The target was a DUF3791 domain-containing protein from Bacteroidales.

Target sequence: MSVQRKPDMQHLPPDIDRILLGGRIGIIANAIAGKLDIDSVRALELFYESETCKHLHDKTTGLYLFGDLYIAEEFLQELQKRQ

Starting nanobody, numbered sequentially along the chain: QVQLQESGGGLVMTGGSLRLSCAVSGRASSVKAVAWFRQAPGKEREFVSGMLLIVDITYSADSVKDRFTISRDKTKNTVYLQMNSLKPEDTAVYYCAAAVYPSFRYARRPDLIDYWGQGTQVTVSS

Computed backbone of the complex, before any changes:
């Protein structure tokens, strides 16, 4: 459904939730890049592979309810705990 | 808590190669970044090359990036600096450095390094 049509009062398309989360992941990855002093593309790749990102997508964890900078810090804590 | 021991320094002719080793012991799992620094006589200690360990991302100073390669052996808790095409201006004491935070913001700054090794002399003759 295009946003130019009158909205379906019942539902937004299911992939809208994924698109909105993708925008957040971009912001989170940029924050990570600054903290690690690395390229944003590298930070994005690291975040996508992380347990933090997995938990962000898993609604039962509640992580998606937290702010983007908090989630970036959770990722950094994960890195500090890895061997 | 963390000990760093460098080895592999010595005398080499211009154009030669050396491989430096940095053995990490003690609470080695707390180390998240390792870097090599060097200090020539009368100069300040300068960053050479570094690695964020768990993600294996590396960064080297422009003056050496085509000639020096940092690497590690995950099973031995050892980080290496392969130095090729050595020049007299590479003559210095080389130090292994470790940071407990996984960021080049820390690993590139001598004042933010958590642990230092004793250093190993590299001398490049004409």
């Amino acid at each position: 459904m295009s946003v130019q049509r009158k909205p379906d009062m019942q539902h937004l398309p299911p992939d809208i939730d994924r698109i909105l989360l993708g925008g957040r992941i971009g912001i989170i990855a940029n924050a990570i890049a600054g903290k690690l002093d690395i390229d944003s593309v590298r930070a994005l790749e690291l975040f996508y592979e992380s347990e933090t990102c997995k938990h962000l997508h898993d609604k039962t964890t509640g992580l998606y309810l937290f702010g983007d900078l908090y989630i970036a810090e959770e990722f950094l804590q994960e890195l500090q705990k890895r061997q | 808590q963390v000990q760093l021991q460098e080895s592999g320094g010595g005398l080499v002719m211009t154009g030669g190669s050396l491989r430096l080793s940095c053995a990490v012991s003690g609470r080695a799992s707390s180390v998240k970044a390792v870097a090599w620094f060097r200090q020539a006589p009368g100069k300040e200690r300068e960053f050479v090359s570094g690695m964020l360990l768990i993600v294996d991302i590396t960064y080297s100073a422009d003056s050496v990036k085509d000639r020096f390669t940092i690497s590690r052996d995950k099973t031995k808790n050892t980080v290496y600096l392969q130095m090729n095409s050595l020049k007299p201006e590479d003559t210095a004491v080389y130090y292994c450095a470790a940071a407990v935070y996984p960021s080049f913001r820390y690993a590139r700054r001598p004042d933010l390094i958590d642990y230092w090794g004793q250093g190993t002399q590299v001398t490049v003759s004409s």

All structures and binding outcomes here were predicted by computation, and none was measured.

The starting nanobody served as the first template, meaning the best design so far. Against it, I57→R + F104→S + R105→G likely lost on binding. The design had no reliable pose, leaving only the old contacts to reason from. In CDR2, I57 had rested against target I38, R42 and L46, so an arginine there may have been repelled by R42. In CDR3, F104 had covered target D37 and I38, which a small serine could hardly do, while R105 had only grazed the target.

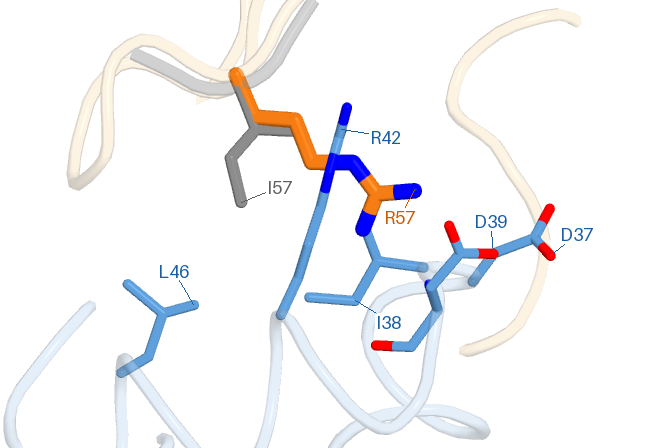
I57→R overlaid on the template's pose near target I38, R42 and L46, with the old side chain gray, the new one orange and target residues blue. Each close-up shows one of several predicted models, with close polar atoms joined by dashes; some don't hold up in repeat predictions, and the text doesn't count them.

For V55→I + I57→D + P102→L, the call was that predicted binding went up. The longer I55 in CDR2 kept its contact with target L46 and also reached L79. D57 gave up target I38 and L46 but formed a salt bridge with R42. In CDR3, L102 lay against target L36 and L79, where proline had met L79 and Q80, and binder I54 picked up Q80. Matching leucines with nonpolar side chains and arginine with an acid plausibly helped, though no swap could be credited alone. This design became the template.

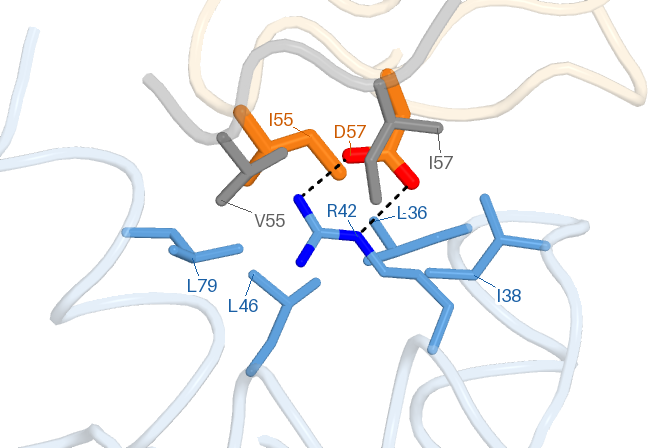
V55→I and I57→D beside target L36, I38, R42, L46 and L79.

L52→Y + I54→L + L102→Y likely disfavored complex formation by a wide margin, and no dependable pose emerged. In CDR2, L52 had brushed target L36 and I38, and I54 had leaned on L79 and Q80. With L102 already between the target's two leucines, a pair of bulky tyrosines may have crowded this patch.

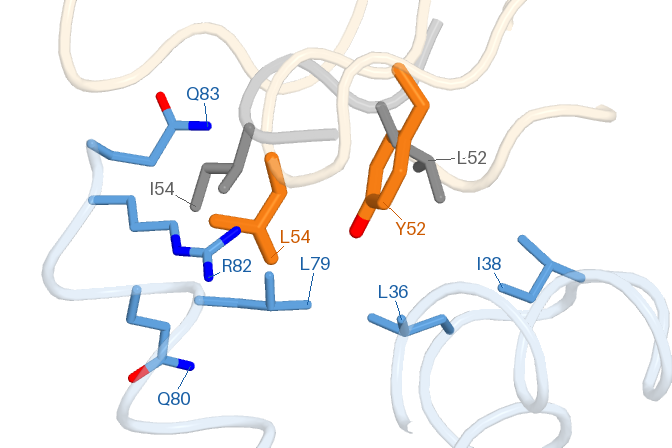
I54→L and L52→Y with target L36, I38, L79 and Q80.

By the model's reckoning, the CDR3 variant L102→M + R105→S + R108→F was a much weaker binder than the template. Its placement was uncertain. R105 had hydrogen-bonded to the backbone of target G34, and R108 had formed a salt bridge with target D37. Methionine kept position 102 nonpolar, so removing two positive charges near that aspartate seemed the likelier cause.

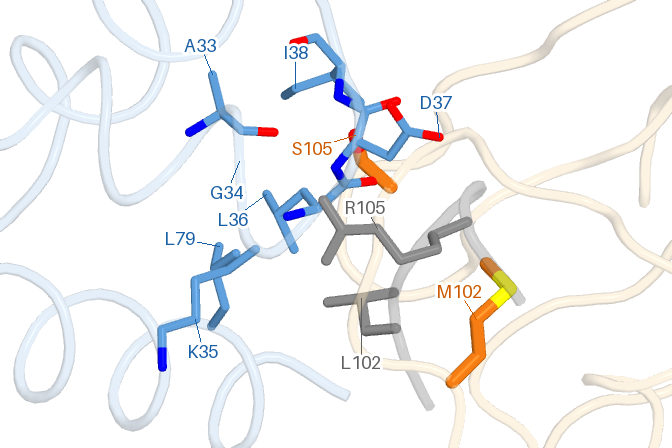
R105→S and L102→M overlaid on the template's pose near target G34, L36, D37 and L79.

Set against the template, D57→N + R108→Y likely lost on binding. Both salt bridges disappeared: neutral N57 touched target I38 instead of R42, and Y108 found no lasting partner. Binder I54 also let go of target L79 and Q80, and L102 of target L36. New hydrogen bonds, from binder K32 to the target backbone at Q80 and R82 and from binder Y59 to that at L36, apparently did not compensate.

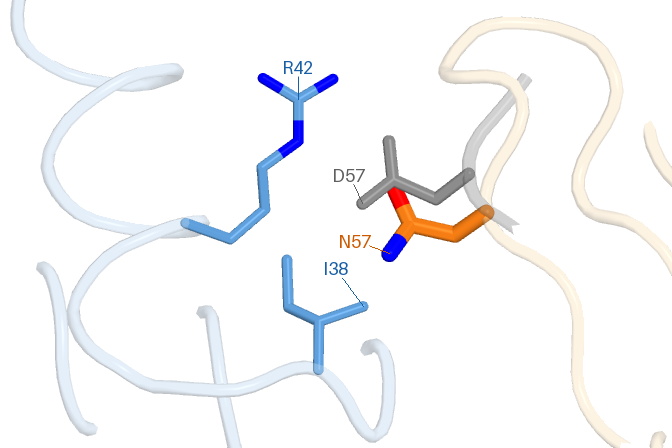
D57→N beside target I38 and R42.

The call for A28→T + I54→A + Y101→Q was a rise in predicted binding. Neither position 28 in CDR1 nor position 101 in CDR3 held a steady target contact before or after. Shrinking I54 to alanine traded its packing against target L79 and Q80 for glancing contacts with L79, R82 and Q83. The contacts did not explain the gain. All three swaps passed into the template.

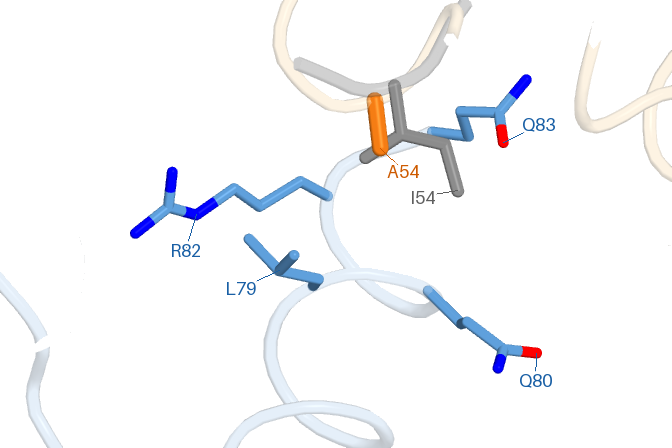
I54→A with target L79, Q80, R82 and Q83.

K32→Y + R108→L likely worked strongly against complex formation, and the model could not place the design with confidence. K32 in CDR1 had only skimmed target Q80 and Q83. Leucine at 108 could not pair with target D37, which offered a simple explanation, although the tyrosine may also have fitted poorly.

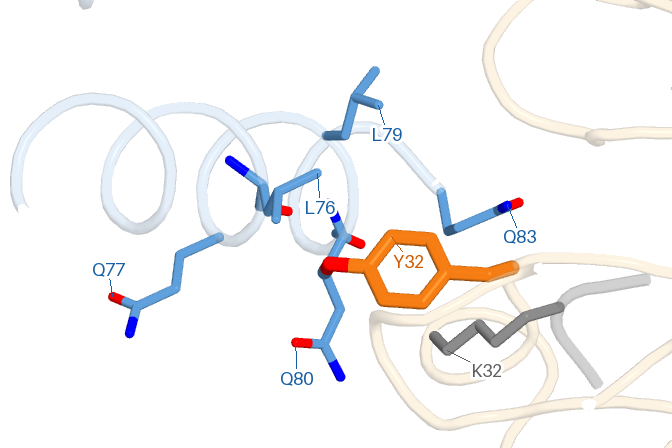
K32→Y near target L79, Q80 and Q83.

The model rated S103→R + F104→R + R108→T a far weaker binder than the template and gave it no trustworthy pose. S103 had hydrogen-bonded to the backbone of target K35 and sat against L36. F104 had made a backbone-to-backbone hydrogen bond with target L36 while covering D37 and I38. Two long, charged side chains probably suited this close approach badly, and they evidently did not substitute for the arginine lost at 108.

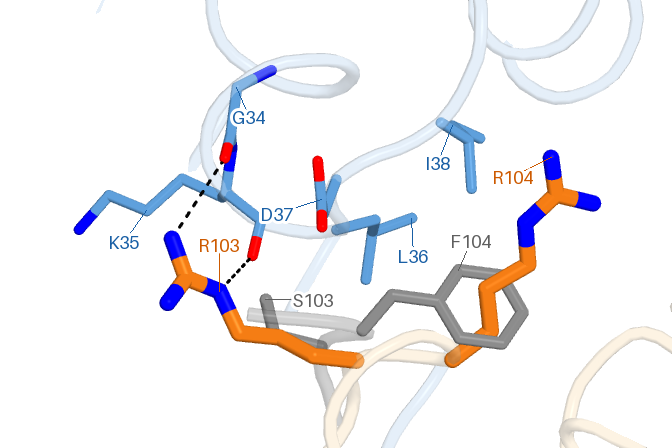
F104→R and S103→R along target K35, L36, D37 and I38.

Compared with the template, D56→E + D57→E likely tied on binding. Position 56 in CDR2 had no steady target contact with either acid. E57 packed against target R42 and formed the salt bridge just as D57 had, suggesting that charge mattered more here than length. The template was retained.

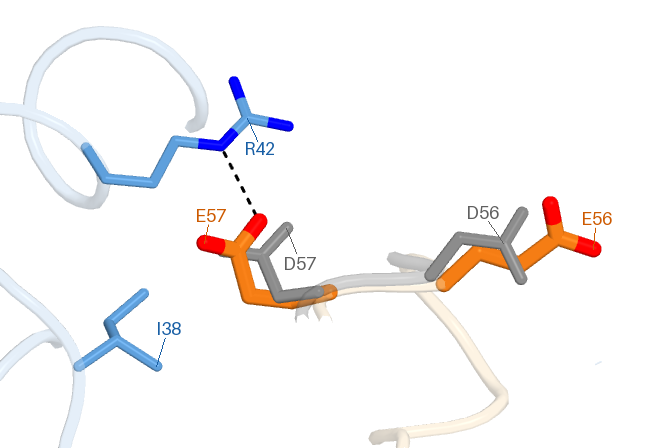
D57→E and D56→E near target I38 and R42.

For L53→Y + A54→E + S103→R, predicted binding was sharply down, with no reliable pose. L53 in CDR2 had been in faint contact with target Q83. Glutamate at 54 would have brought a charge close to nonpolar target L79, and arginine again displaced the serine that bonded to the target's K35 backbone. Either could have hurt, as could the added tyrosine.

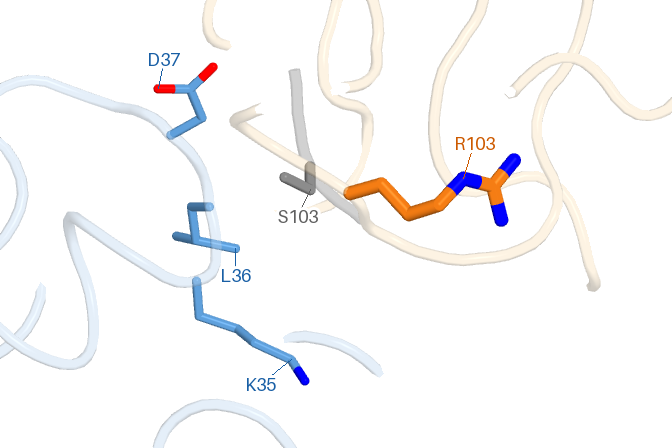
S103→R overlaid on the template's pose beside target K35, L36 and D37.

I55→M + L102→P + R108→Q likely made complex formation much less favorable, and the pose was left unresolved. I55 had bridged target L46 and L79, and L102 had bridged L36 and L79. Proline had been compatible with a pose in the starting design, so its return alone seemed an incomplete explanation. Glutamine could offer target D37 hydrogen bonds, but no positive charge.

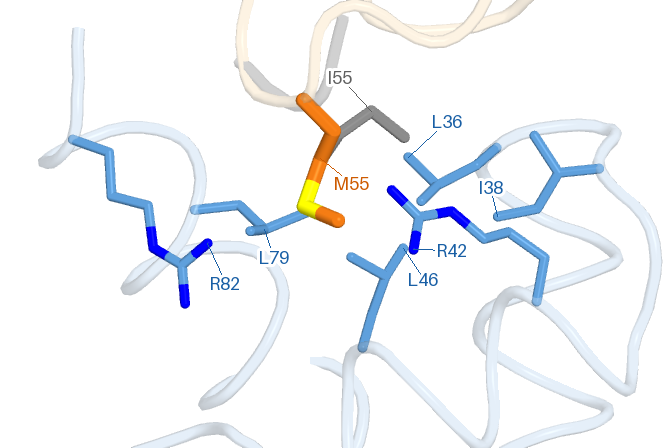
I55→M overlaid on the template's pose near target L46, L79 and R82.

As modelled, V31→H + S103→D + F104→H bound far more weakly than the template and lacked a convincing pose. V31 in CDR1 had just reached target Q83. Aspartate at 103 would have put a negative charge near the target's backbone carbonyls and D37, while histidine offered target I38 a more polar ring than phenylalanine. Both were plausible costs.

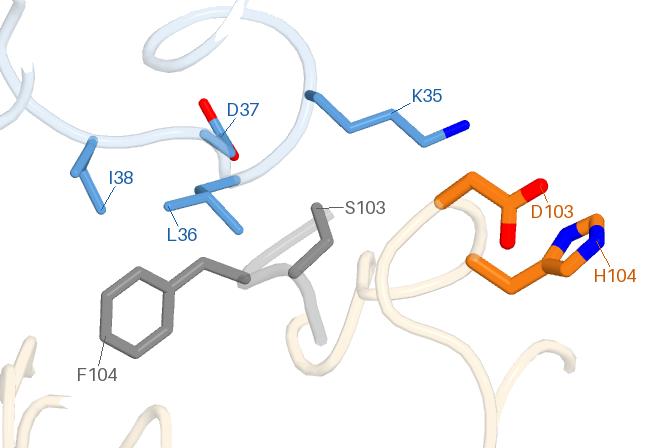
F104→H and S103→D overlaid on the template's pose along target K35, L36, D37 and I38.

Against the template, R105→K + A107→L + D111→S likely won on binding. All three swaps lay in CDR3. K105 still packed against target D37, but in this model lacked the arginine's hydrogen bonds to G34 and D37. Positions 107 and 111 made no steady target contact before or after. The contacts thus gave no reason for the gain, though removing an acid may have suited a loop facing D37. This became the new template.

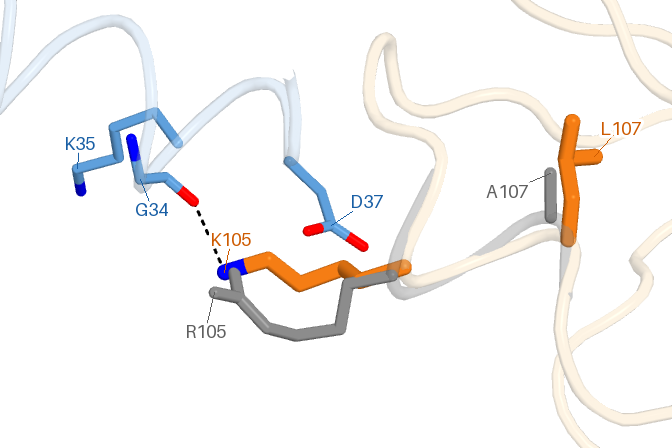
R105→K and A107→L near target G34, K35 and D37.

With K32→M + A99→S, the call was an increase in predicted binding. M32 settled against target Q80 and Q83, which lysine had only skimmed, and binder L53 now packed against Q83 too. An uncharged, flexible side chain probably lay more easily along these glutamines. Position 99 in CDR3 had no steady contact either way, though an indirect contribution remained possible. Both swaps were carried forward.

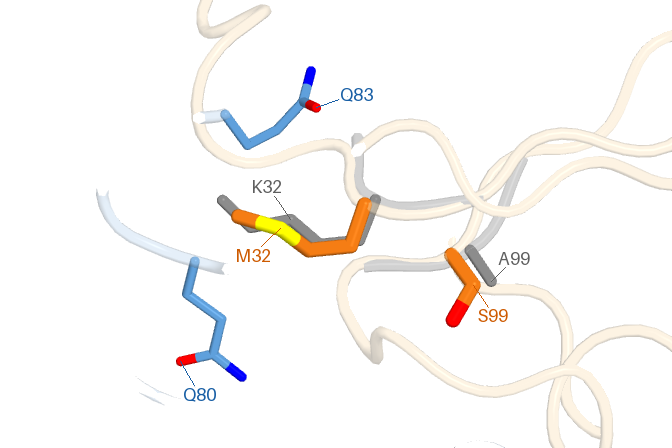
K32→M and A99→S near target Q80 and Q83.

I55→Y + F104→N + K105→R likely disfavored complex formation heavily. Y55 still met target L46 and L79. N104 kept the backbone pairing with target L36 and added another hydrogen bond there, but lost the ring's packing against D37 and I38. R105 bonded to the target's G34 backbone, as K105 had in the current template's model, without packing against D37. Binder L52, Y59 and L102 gained contacts with target L36, I38 and Q80, respectively. The result suggested that these additions could not replace close coverage of D37 and I38, although the bulk of Y55 may have shared the blame.

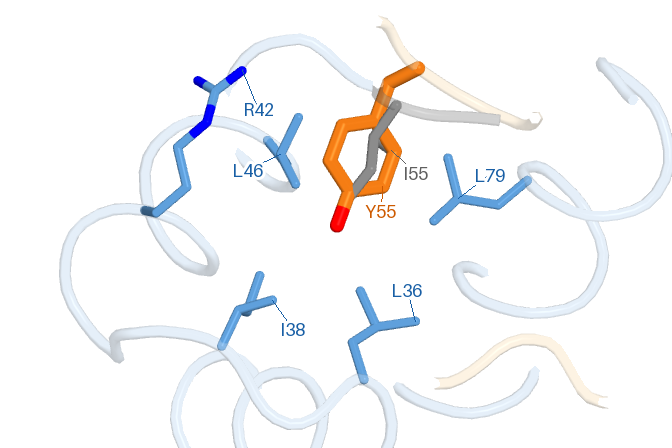
I55→Y among target L36, I38, R42, L46 and L79.

By the model's estimate, L52→W + A54→Y + S103→N was a far weaker binder than the template. W52 lost leucine's light contacts with target L36 and I38. Y54 packed against target L79, as A54 by now did, but binder I55 and L102 both lost that leucine, with L102 picking up target L76. D57 no longer packed against target R42. N103 still touched target L36 but kept only the K35 bond of the serine's two hydrogen bonds to the target backbone. The larger side chains seemed to have pushed their neighbors out of place.

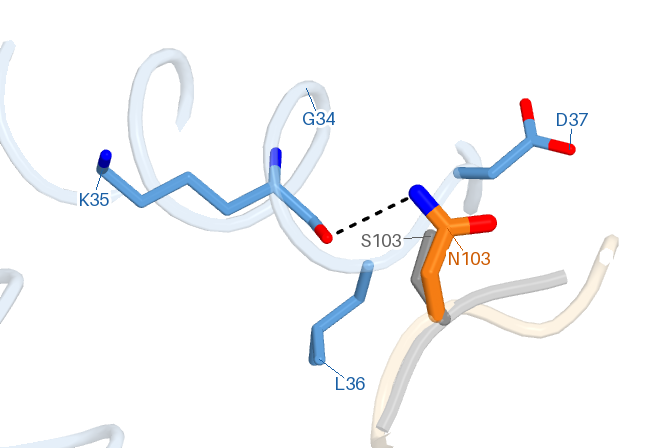
S103→N beside target G34, K35, L36 and D37.

Relative to the template, A54→F + L102→E likely lost badly on binding, and no credible pose was found. Both old residues had rested on target L79, and L102 on L36 as well. Burying a glutamate between leucines would be costly, and phenylalanine may have crowded the same spot.

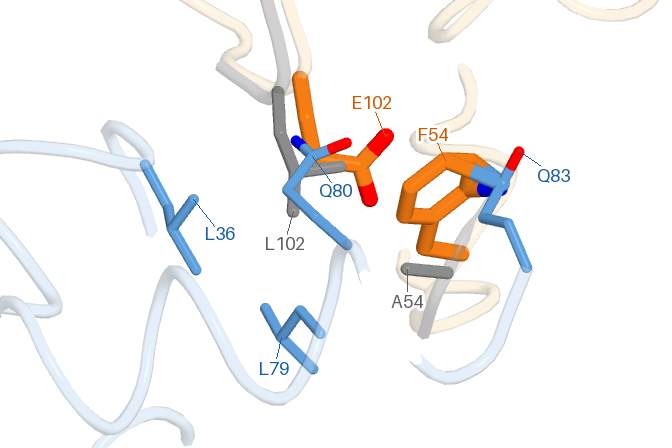
A54→F and L102→E with target L36, L79, Q80 and Q83.

The best design overall was the template reached with K32→M + A99→S. It had a confidently modelled interface and was predicted to bind far better than the starting nanobody.

Final sequence: QVQLQESGGGLVMTGGSLRLSCAVSGRTSSVMAVAWFRQAPGKEREFVSGMLLAIDDTYSADSVKDRFTISRDKTKNTVYLQMNSLKPEDTAVYYCAASVQLSFKYLRRPSLIDYWGQGTQVTVSS

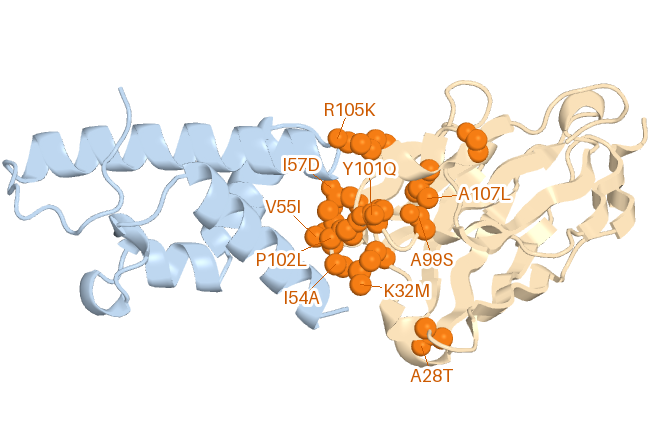
The final complex, with the target pale blue, the binder pale orange and side chains that differ from the start as orange spheres.

The predictions favored a binder that covered the target's L36, L46 and L79 with aliphatic side chains, namely I55 and L102, alongside a small A54. They favored an acid at binder position 57, aspartate or glutamate, facing target R42, and R108 facing target D37. Along the target's G34 to I38 stretch, they favored a small hydrogen-bonding S103, the backbone pairing and nonpolar ring of F104, and a basic residue at 105. M32 and L53 completed the interface at target Q80 and Q83.

The predictions argued against aromatic bulk at binder positions 52, 54, 55 and 102, charge against the target's leucines, and arginine opposite target R42. Every design that replaced S103, F104 or R108 was predicted to bind worse. Because swaps always came in groups, these preferences remained inferences, best supported where a position recurred across several designs.